The target was a carboxypeptidase regulatory-like domain-containing protein from Gemmata. Its binding site was a face of strands flanked by loops and short helices, and the binder was a 76-residue helical miniprotein.

Target sequence: MGHRFSGPLRRALGLLLLASLGPLASGCGGGDAVEVKKVTGRVTYKGEPLGGALVMFKPKGGSRVASGTTNPDGSFELVTSGATRNGAMPGDYDVLISKVVEVDAKGNVVEPAKQEYSPTARQERTKQKSVIPEKYNNPKAPLLSATVTDKGNTFTFELTD

Starting binder: DRRYRRRFRRRARRYKRRLERMIENGDGDGDEQEVLYLLQLFQQFFQRYRRGDEREYRRYMQRLLERFDDFFRARQ

Folding the sequences together gives this model.
């Protein structure tokens, strides 16, 4: 009578893949000591995620713009030129959201890398079209605002017609 | 390759900062929509073309710089 598993159970090495990007030590831009707080959020238009949109936090006074582009799920993270980390400076902002595409004569969206260059007919080939109402990207009459504080800077912008 | 990418990024970042200052200062002078469009193109560049497709990267960056050059030339 003998029942014995003599093979030890070897666990596969479950190396947790931490894609930690170390801070870049080389000087970025000309700005020194630009203090930022992490800012994230999400944008929808008529209930659907709005991808590929510019989100710009325009300061009401005394600071720099912060901006980002929405992912396909509508999420975004802001950056500020001259900062070593992603984020925006603390303060009050007007928020501008813009998505402009170029369309050909058939109404199809033109990808910038795929557009054929023709110096003689270039201006007749595409037109700019706003995907969302232009009221959301008017810096003279902003409709949206945000305040960046020490933490908890997560914003949802639900855009409508 | 790496040298030309670094040079393009540096030049594009200088243009980006000039455009950002125009929004910050209210100096758009009626060009605010084009300024926002150029900033959109810049941000989409870093989102879409960070990968190593050299031909698309070069084409997109060249067109981005041409649009920046044209915009600032027209404001002389």
């Amino acid at each position: 009578m003998g029942h014995r598993f003599s093979g030890p159970l070897r666990r596969a090495l479950g190396l947790l893949l931490l894609a930690s990007l170390g801070p870049l030590a080389s000087g970025c831009g000309g700005g020194d000591a630009v203090e930022v707080k992490k800012v994230t959020g999400r944008v929808t238009y008529k209930g659907e995620p709005l991808g590929g949109a510019l989100v710009m936090f325009k300061p009401k006074g005394g600071s720099r713009v912060a901006s980002g582009t929405t992912n396909p799920d509508g999420s975004f993270e802001l950056v500020t030129s001259g900062a070593t980390r992603n984020g925006a400076m603390p303060g009050d902002y007007d928020v501008l959201i813009s998505k402009v595409v170029e369309v050909d004569a058939k109404g199809n969206v033109v990808e910038p890398a795929k557009q054929e260059y023709s110096p003689t007919a270039r201006q007749e080939r595409t037109k700019q079209k706003s995907v969302i109402p232009e009221k959301y990207n008017n810096p003279k009459a902003p409709l949206l605002s945000a305040t960046v504080t020490d933490k908890g800077n997560t914003f949802t912008f639900e855009l409508t017609d | 390759d790496r040298r030309y990418r670094r040079r393009f990024r540096r030049r594009a970042r200088r243009y980006k900062r000039r455009l950002e200052r125009m929004i910050e200062n209210g100096d758009g002078d009626g060009d605010e929509q084009e300024v926002l469009y150029l900033l959109q193109l810049f941000q989409q560049f870093f989102q879409r073309y960070r990968r190593g497709d050299e031909r698309e990267y070069r084409r997109y960056m060249q067109r981005l710089l041409e649009r920046f050059d044209d915009f600032f030339r027209a404001r002389q």

All structures and outcomes were computed, not measured. Each mutant was built on the working design, the best so far, and its changes were kept only if predicted binding improved.

## Mutant 1

The binder took Y37R, Q44E, Y49F and Y60F. Y37 had hydrogen-bonded to target E102, Q44 to the backbone of target G52, and Y49 and Y60 had touched target A113 and P112. Together, the changes impaired predicted binding. The binder shifted, R37 paired with target E134, and F49 lost contact. The new salt bridge apparently could not replace the lost hydrogen bonds.

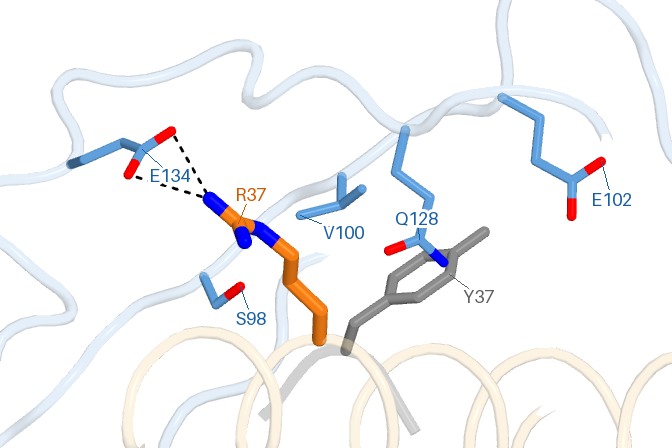
Y37R near target V100, E102, Q128 and E134, with the old side chain gray, the new one orange and target residues blue. Here and below, any dashes link polar atoms that lie close in one sampled model; the text goes by what most predictions agree on, which may be fewer bonds.

## Mutant 2

E20R, Q33R, R63K and R67E replaced residues bonded to the target's S81, N137, Q115 and E102, respectively. Binding-wise, the mutant was predicted to be badly impaired. R33 and K63 found salt bridges in a shifted pose, but E67 put a negative charge beside target E102, probably turning attraction into repulsion.

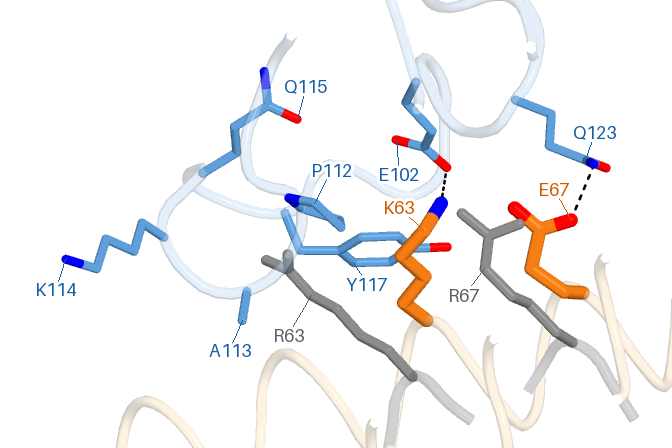
R63K and R67E near target E102, P112 and Q115.

## Mutant 3

The changes were L36D, R48W and Y60Q. L36 had rested against target L96 and N137, R48 had paired with target E111, and Y60 had touched target P112. Modelled engagement waned sharply. The pose moved and the salt bridge disappeared. D36 hydrogen-bonded to target S98 and N137, but burying a charge beside target L54 was probably costly.

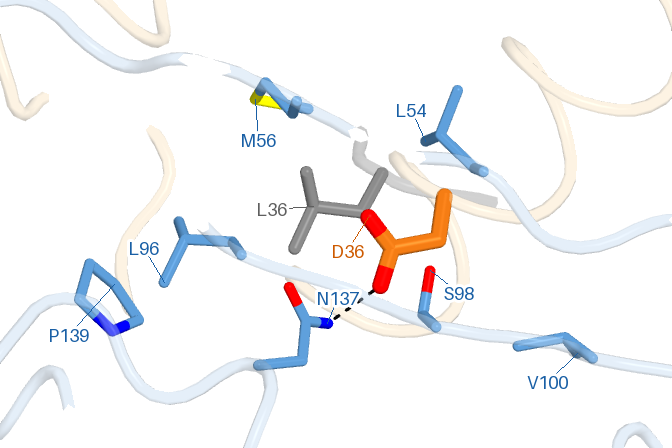
L36D among target L54, L96, S98 and N137.

## Mutant 4

This mutant carried E24L, L39M, Q40W and R48A. E24 and Q40 had bonded to the target backbone at V65 and V100, L39 had grazed target L54 and M56, and R48 had paired with target E111. It fell far short of the working design in predicted binding. The binder moved, and W40 bonded to target G52 instead. Closer packing by M39 seemingly did not offset the lost polar links.

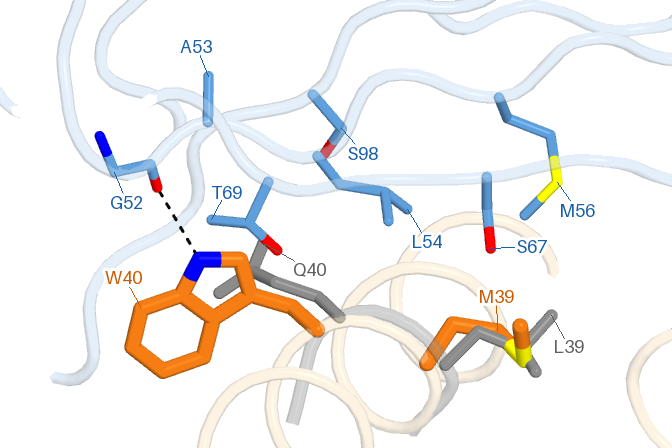
Q40W and L39M near target G52, L54 and M56.

## Mutant 5

E24Y, Q40N, Q47G and R59Q altered residues bonded to the target's V65, V100, and T70 and N71, plus one that brushed its A113. The outcome was a large predicted loss of binding. G47 made no steady contact, and N40 bonded to target G52, perhaps being too short to reach V100.

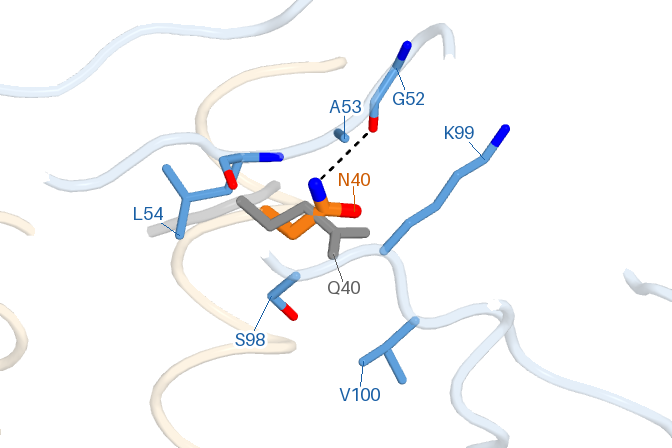
Q40N near target G52, L54 and V100.

## Mutant 6

The binder was altered by E24L, Q33M, L39I and R63Q. E24, Q33 and R63 had bonded to the target backbone at V65, N137 and Q115, while L39 had skimmed target L54 and M56. Its predicted grip stayed about the same, so the changes were not kept. Q63 bonded to the target backbone at P112 and Q115, and the other new residues made packing contacts, which may have balanced the lost bonds. E24L was thus tolerable in this company.

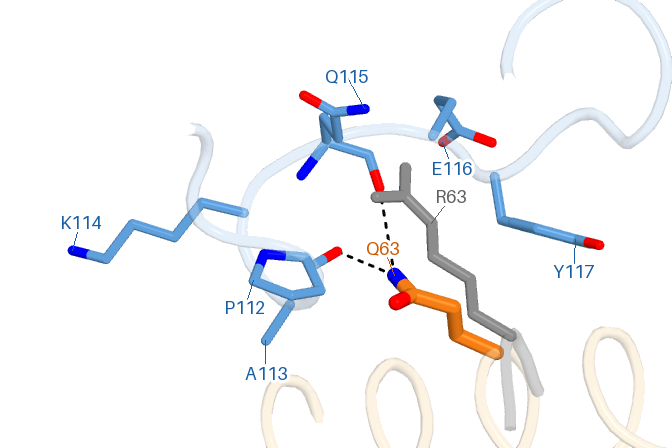
R63Q beside target P112, Q115 and Y117.

## Mutant 7

Y37W, R63I and R67Y replaced the binder's links to target E102 (from Y37 and R67) and Q115 (from R63). These changes severely impaired predicted binding. In a shifted pose, W37 touched only target V100, I63 met target Y117 and Y67 had no partner. Leaving target E102 unpaired was a likely cost.

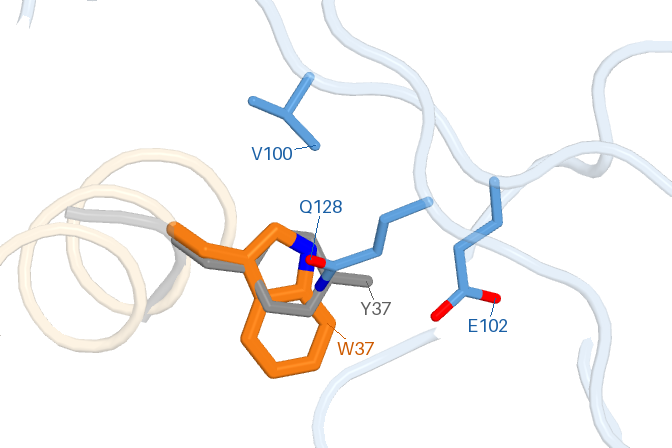
Y37W near target V100, E102 and Q128, with the old binder laid onto the new pose.

## Mutant 8

The changes were R17Q, I23D, L36M and Y49F. R17 had lain against the target's R64, I23 against its M56 and K58, L36 against L96 and N137, and Y49 against A113. Predicted binding was far poorer, and the binder could not be placed reliably. A charge facing target M56 was a plausible cause, though no contacts were available to support it.

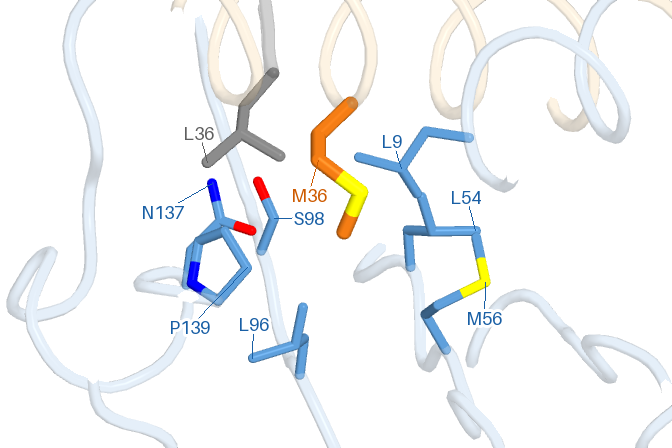
L36M near target L54, M56, L96 and N137.

## Mutant 9

R17W, I23Y and R48N changed the residues facing the target's R64, its M56 and K58, and its E111. Computed engagement dropped steeply. Y23 reached further, to target L96 and P139, while binder L36 lost L96, suggesting crowding. N48 also gave up the salt bridge.

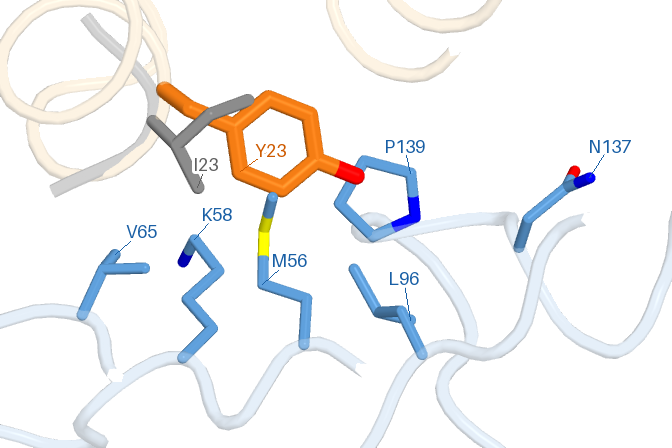
I23Y among target M56, K58, L96 and P139.

## Mutant 10

E24S, Q43T and R63E replaced residues hydrogen-bonded to target V65, S67 and Q115. The mutant underperformed the working design in predicted binding. T43 bonded to target T69, but S24 and E63 made only glancing contact, probably because shorter side chains could not span the gap.

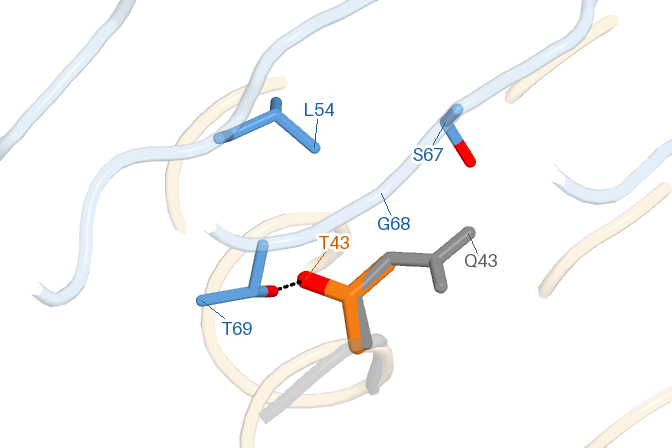
Q43T near target S67 and T69, with the old binder laid onto the new pose.

## Mutant 11

The binder took Q40E, Y49D and R63L, at positions touching target V100, A113 and Q115. The result was a heavy predicted loss of binding. D49 lost contact and L63 met target P112. E40 retained a bond to the backbone of target V100, though its charge may have been unwelcome beside target L54.

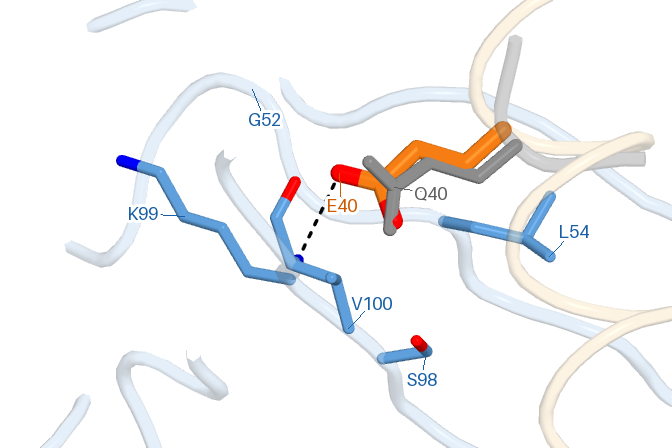
Q40E near target L54, K99 and V100.

## Mutant 12

E20F, Q33N, Q43Y and Q44H altered residues bonded to target S81, N137, S67 and G52. The modelled grip loosened greatly. Y43 kept a bond to target S67 and reached L54, but the binder shifted and H44 found no partner. The shift and lost bonds may have outweighed the added packing.

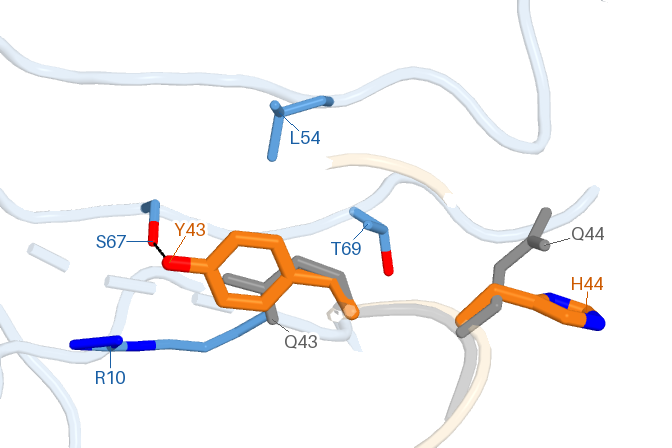
Q43Y and Q44H near target L54, S67 and T69, with the old binder laid onto the new pose.

## Mutant 13

The changes were L39F, Q44G, R59M and R67M. L39 and R59 had been marginal contacts, while Q44 had bonded to target G52 and R67 had paired with target E102. The set strongly impaired predicted binding. F39 settled against target L54 and M56, but the other new residues made no lasting contact. Glycine may also have weakened the helix.

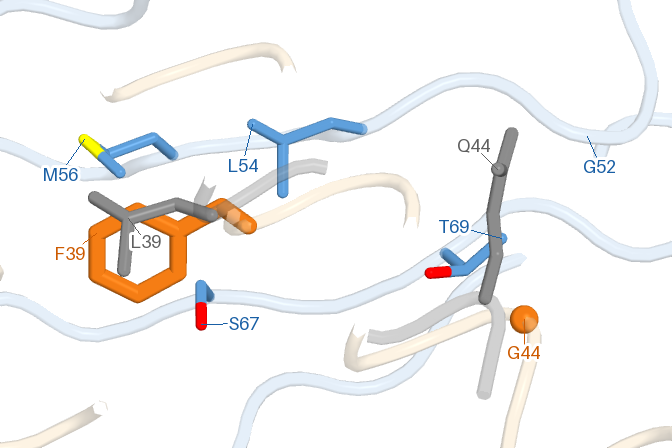
L39F and Q44G near target G52, L54 and M56.

## Mutant 14

Q47K, Y60A and R63F replaced residues touching the target's T69 to N71, P112 and Q115. Binding-wise, the mutant was predicted to be improved, and it became the working design. K47 bonded to target T69 and N71, while F63 spread across target E102, V110, P112 and Q115. The small A60 may have made room for the ring, although no change was tested alone.

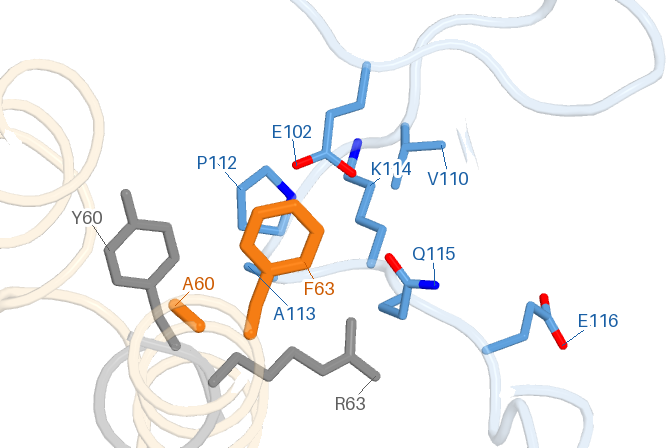
R63F and Y60A near target E102, V110, P112 and Q115.

## Mutant 15

The binder took I23K, L36A and K47D. I23 and L36 had both covered target M56, and K47 had bonded to target T69 and N71. Predicted engagement collapsed, with no dependable placement of the binder. Stripping hydrophobic cover from the target's strands was one possible explanation.

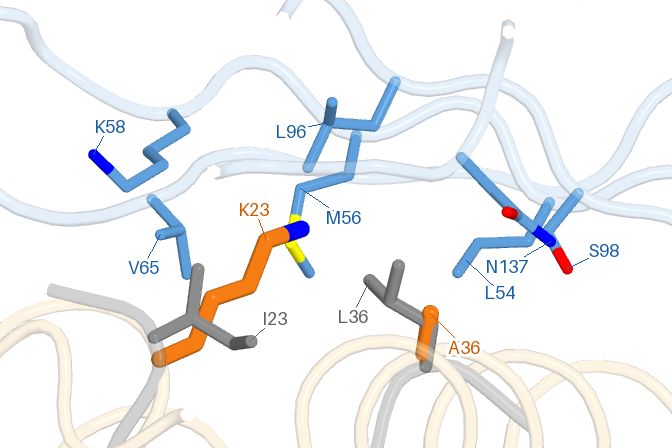
L36A and I23K near target L54, M56 and L96, with the mutant laid onto the earlier design's pose.

## Mutant 16

This mutant carried L36D, Y37L and E56I. L36 had sat among target L54, M56 and L96, Y37 had bonded to target E102, and E56 had touched target A113. It trailed the working design by a wide margin in predicted binding. The pose moved, L37 could not hydrogen-bond, and I56 lost contact. D36 again bonded to target S98 and N137, apparently a poor exchange for leucine's packing.

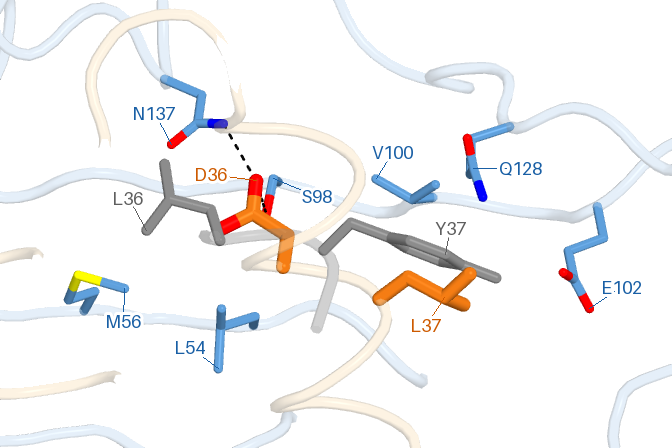
L36D and Y37L near target L54, S98, E102 and Q128.

## Mutant 17

K16H, R17L, Y49H and F63Y changed residues touching the target's S81, its R64, and (for the last two) the area around its P112. The outcome was a predicted loss of binding. Y63 bonded to target E102 but left V110 and Q115, the pose shifted, and the other new residues made little or no contact. Thinner packing around target P112 probably contributed.

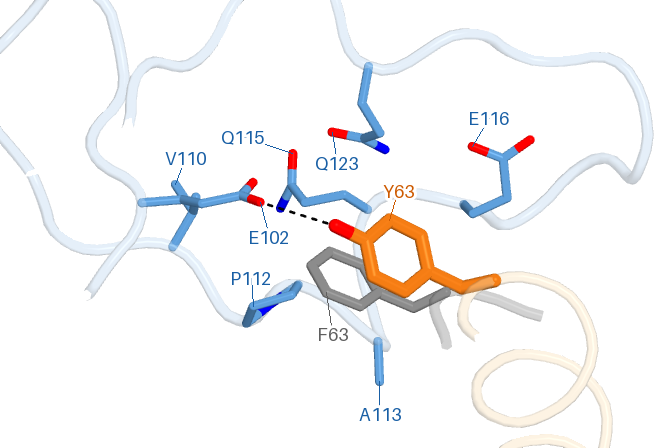
F63Y near target E102, V110 and P112.

## Mutant 18

The binder was altered by I23M, Q33R, E34Q and Q43Y, at positions touching target M56, N137, Q128 and S67. Its predicted grip tightened, and this became the working design. Y43 lay across target L54, S67 to T69 and V79 while bonding to S67. R33 bonded to target E134 and N137, M23 stayed on target M56, and Q34 kept target Q128. The broad tyrosine contact plausibly helped, but Q43Y and Q33R had each appeared in much poorer mutants, so context seemed to matter.

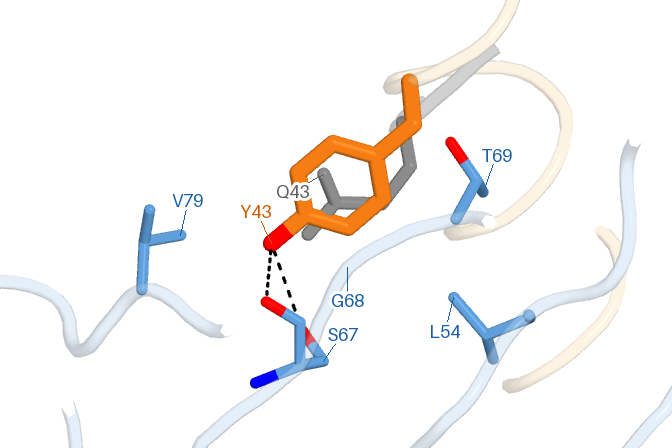
Q43Y against target L54, S67, G68, T69 and V79.

## Mutant 19

R17Q, M23D and Q40F replaced residues that had met target R64, M56 and the backbone of V100. They drastically impaired predicted binding, and no trustworthy complex emerged. Every mutant with a charge at binder position 23 behaved this way, although each carried other changes.

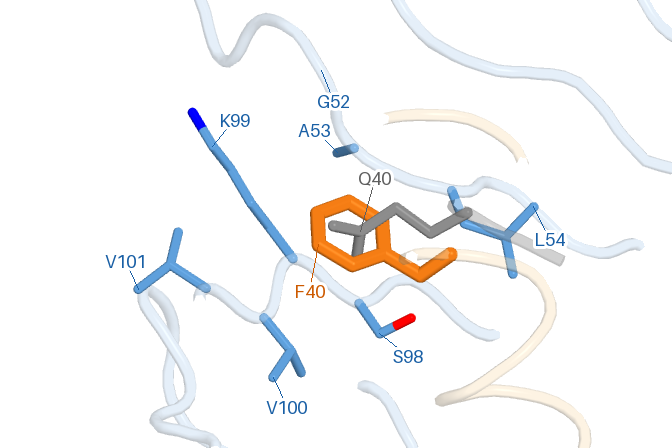
Q40F near target L54, K99 and V100.

## What the predictions favored

Mutant 18 was the best design, with a confidently predicted interface. It differed from the start by I23M, Q33R, E34Q, Q43Y, Q47K, Y60A and R63F.

Final binder: DRRYRRRFRRRARRYKRRLERMMENGDGDGDERQVLYLLQLFYQFFKRYRRGDEREYRRAMQFLLERFDDFFRARQ

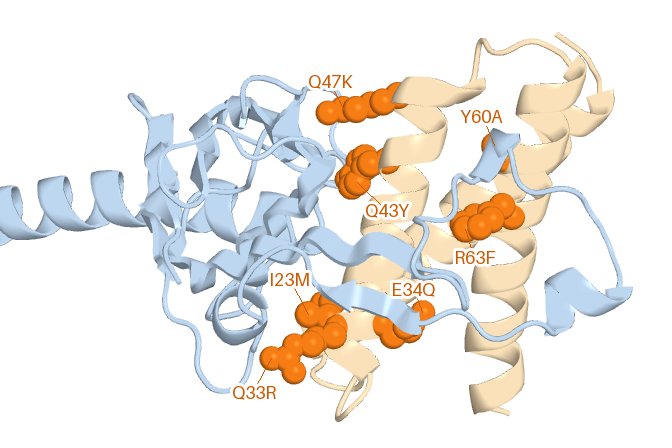
The final complex, with the target pale blue, the binder pale orange and side chains that differ from the start as orange spheres.

Because changes always came in groups, the preferences at individual positions were inferred. The predictions favored leucine at binder position 36 and isoleucine or methionine at 23, covering the target's hydrophobic patch of L54, M56 and L96. In the best design, binder Y43 covered the target's strand around S67, and binder F63, with a small residue at 60, lay by target P112.

Around these, the predictions favored specific polar partners: binder Q40 for the backbone of target V100, Y37 and R67 for target E102, R48 for target E111, K47 for target T69 and N71, and R33 for target E134 and N137. They also favored keeping binder Y49 against target P112 and A113. They disfavored charges at binder positions 23 and 36, any tested replacement of Q40, and trading the salt bridges at 48 and 67 for neutral or acidic side chains.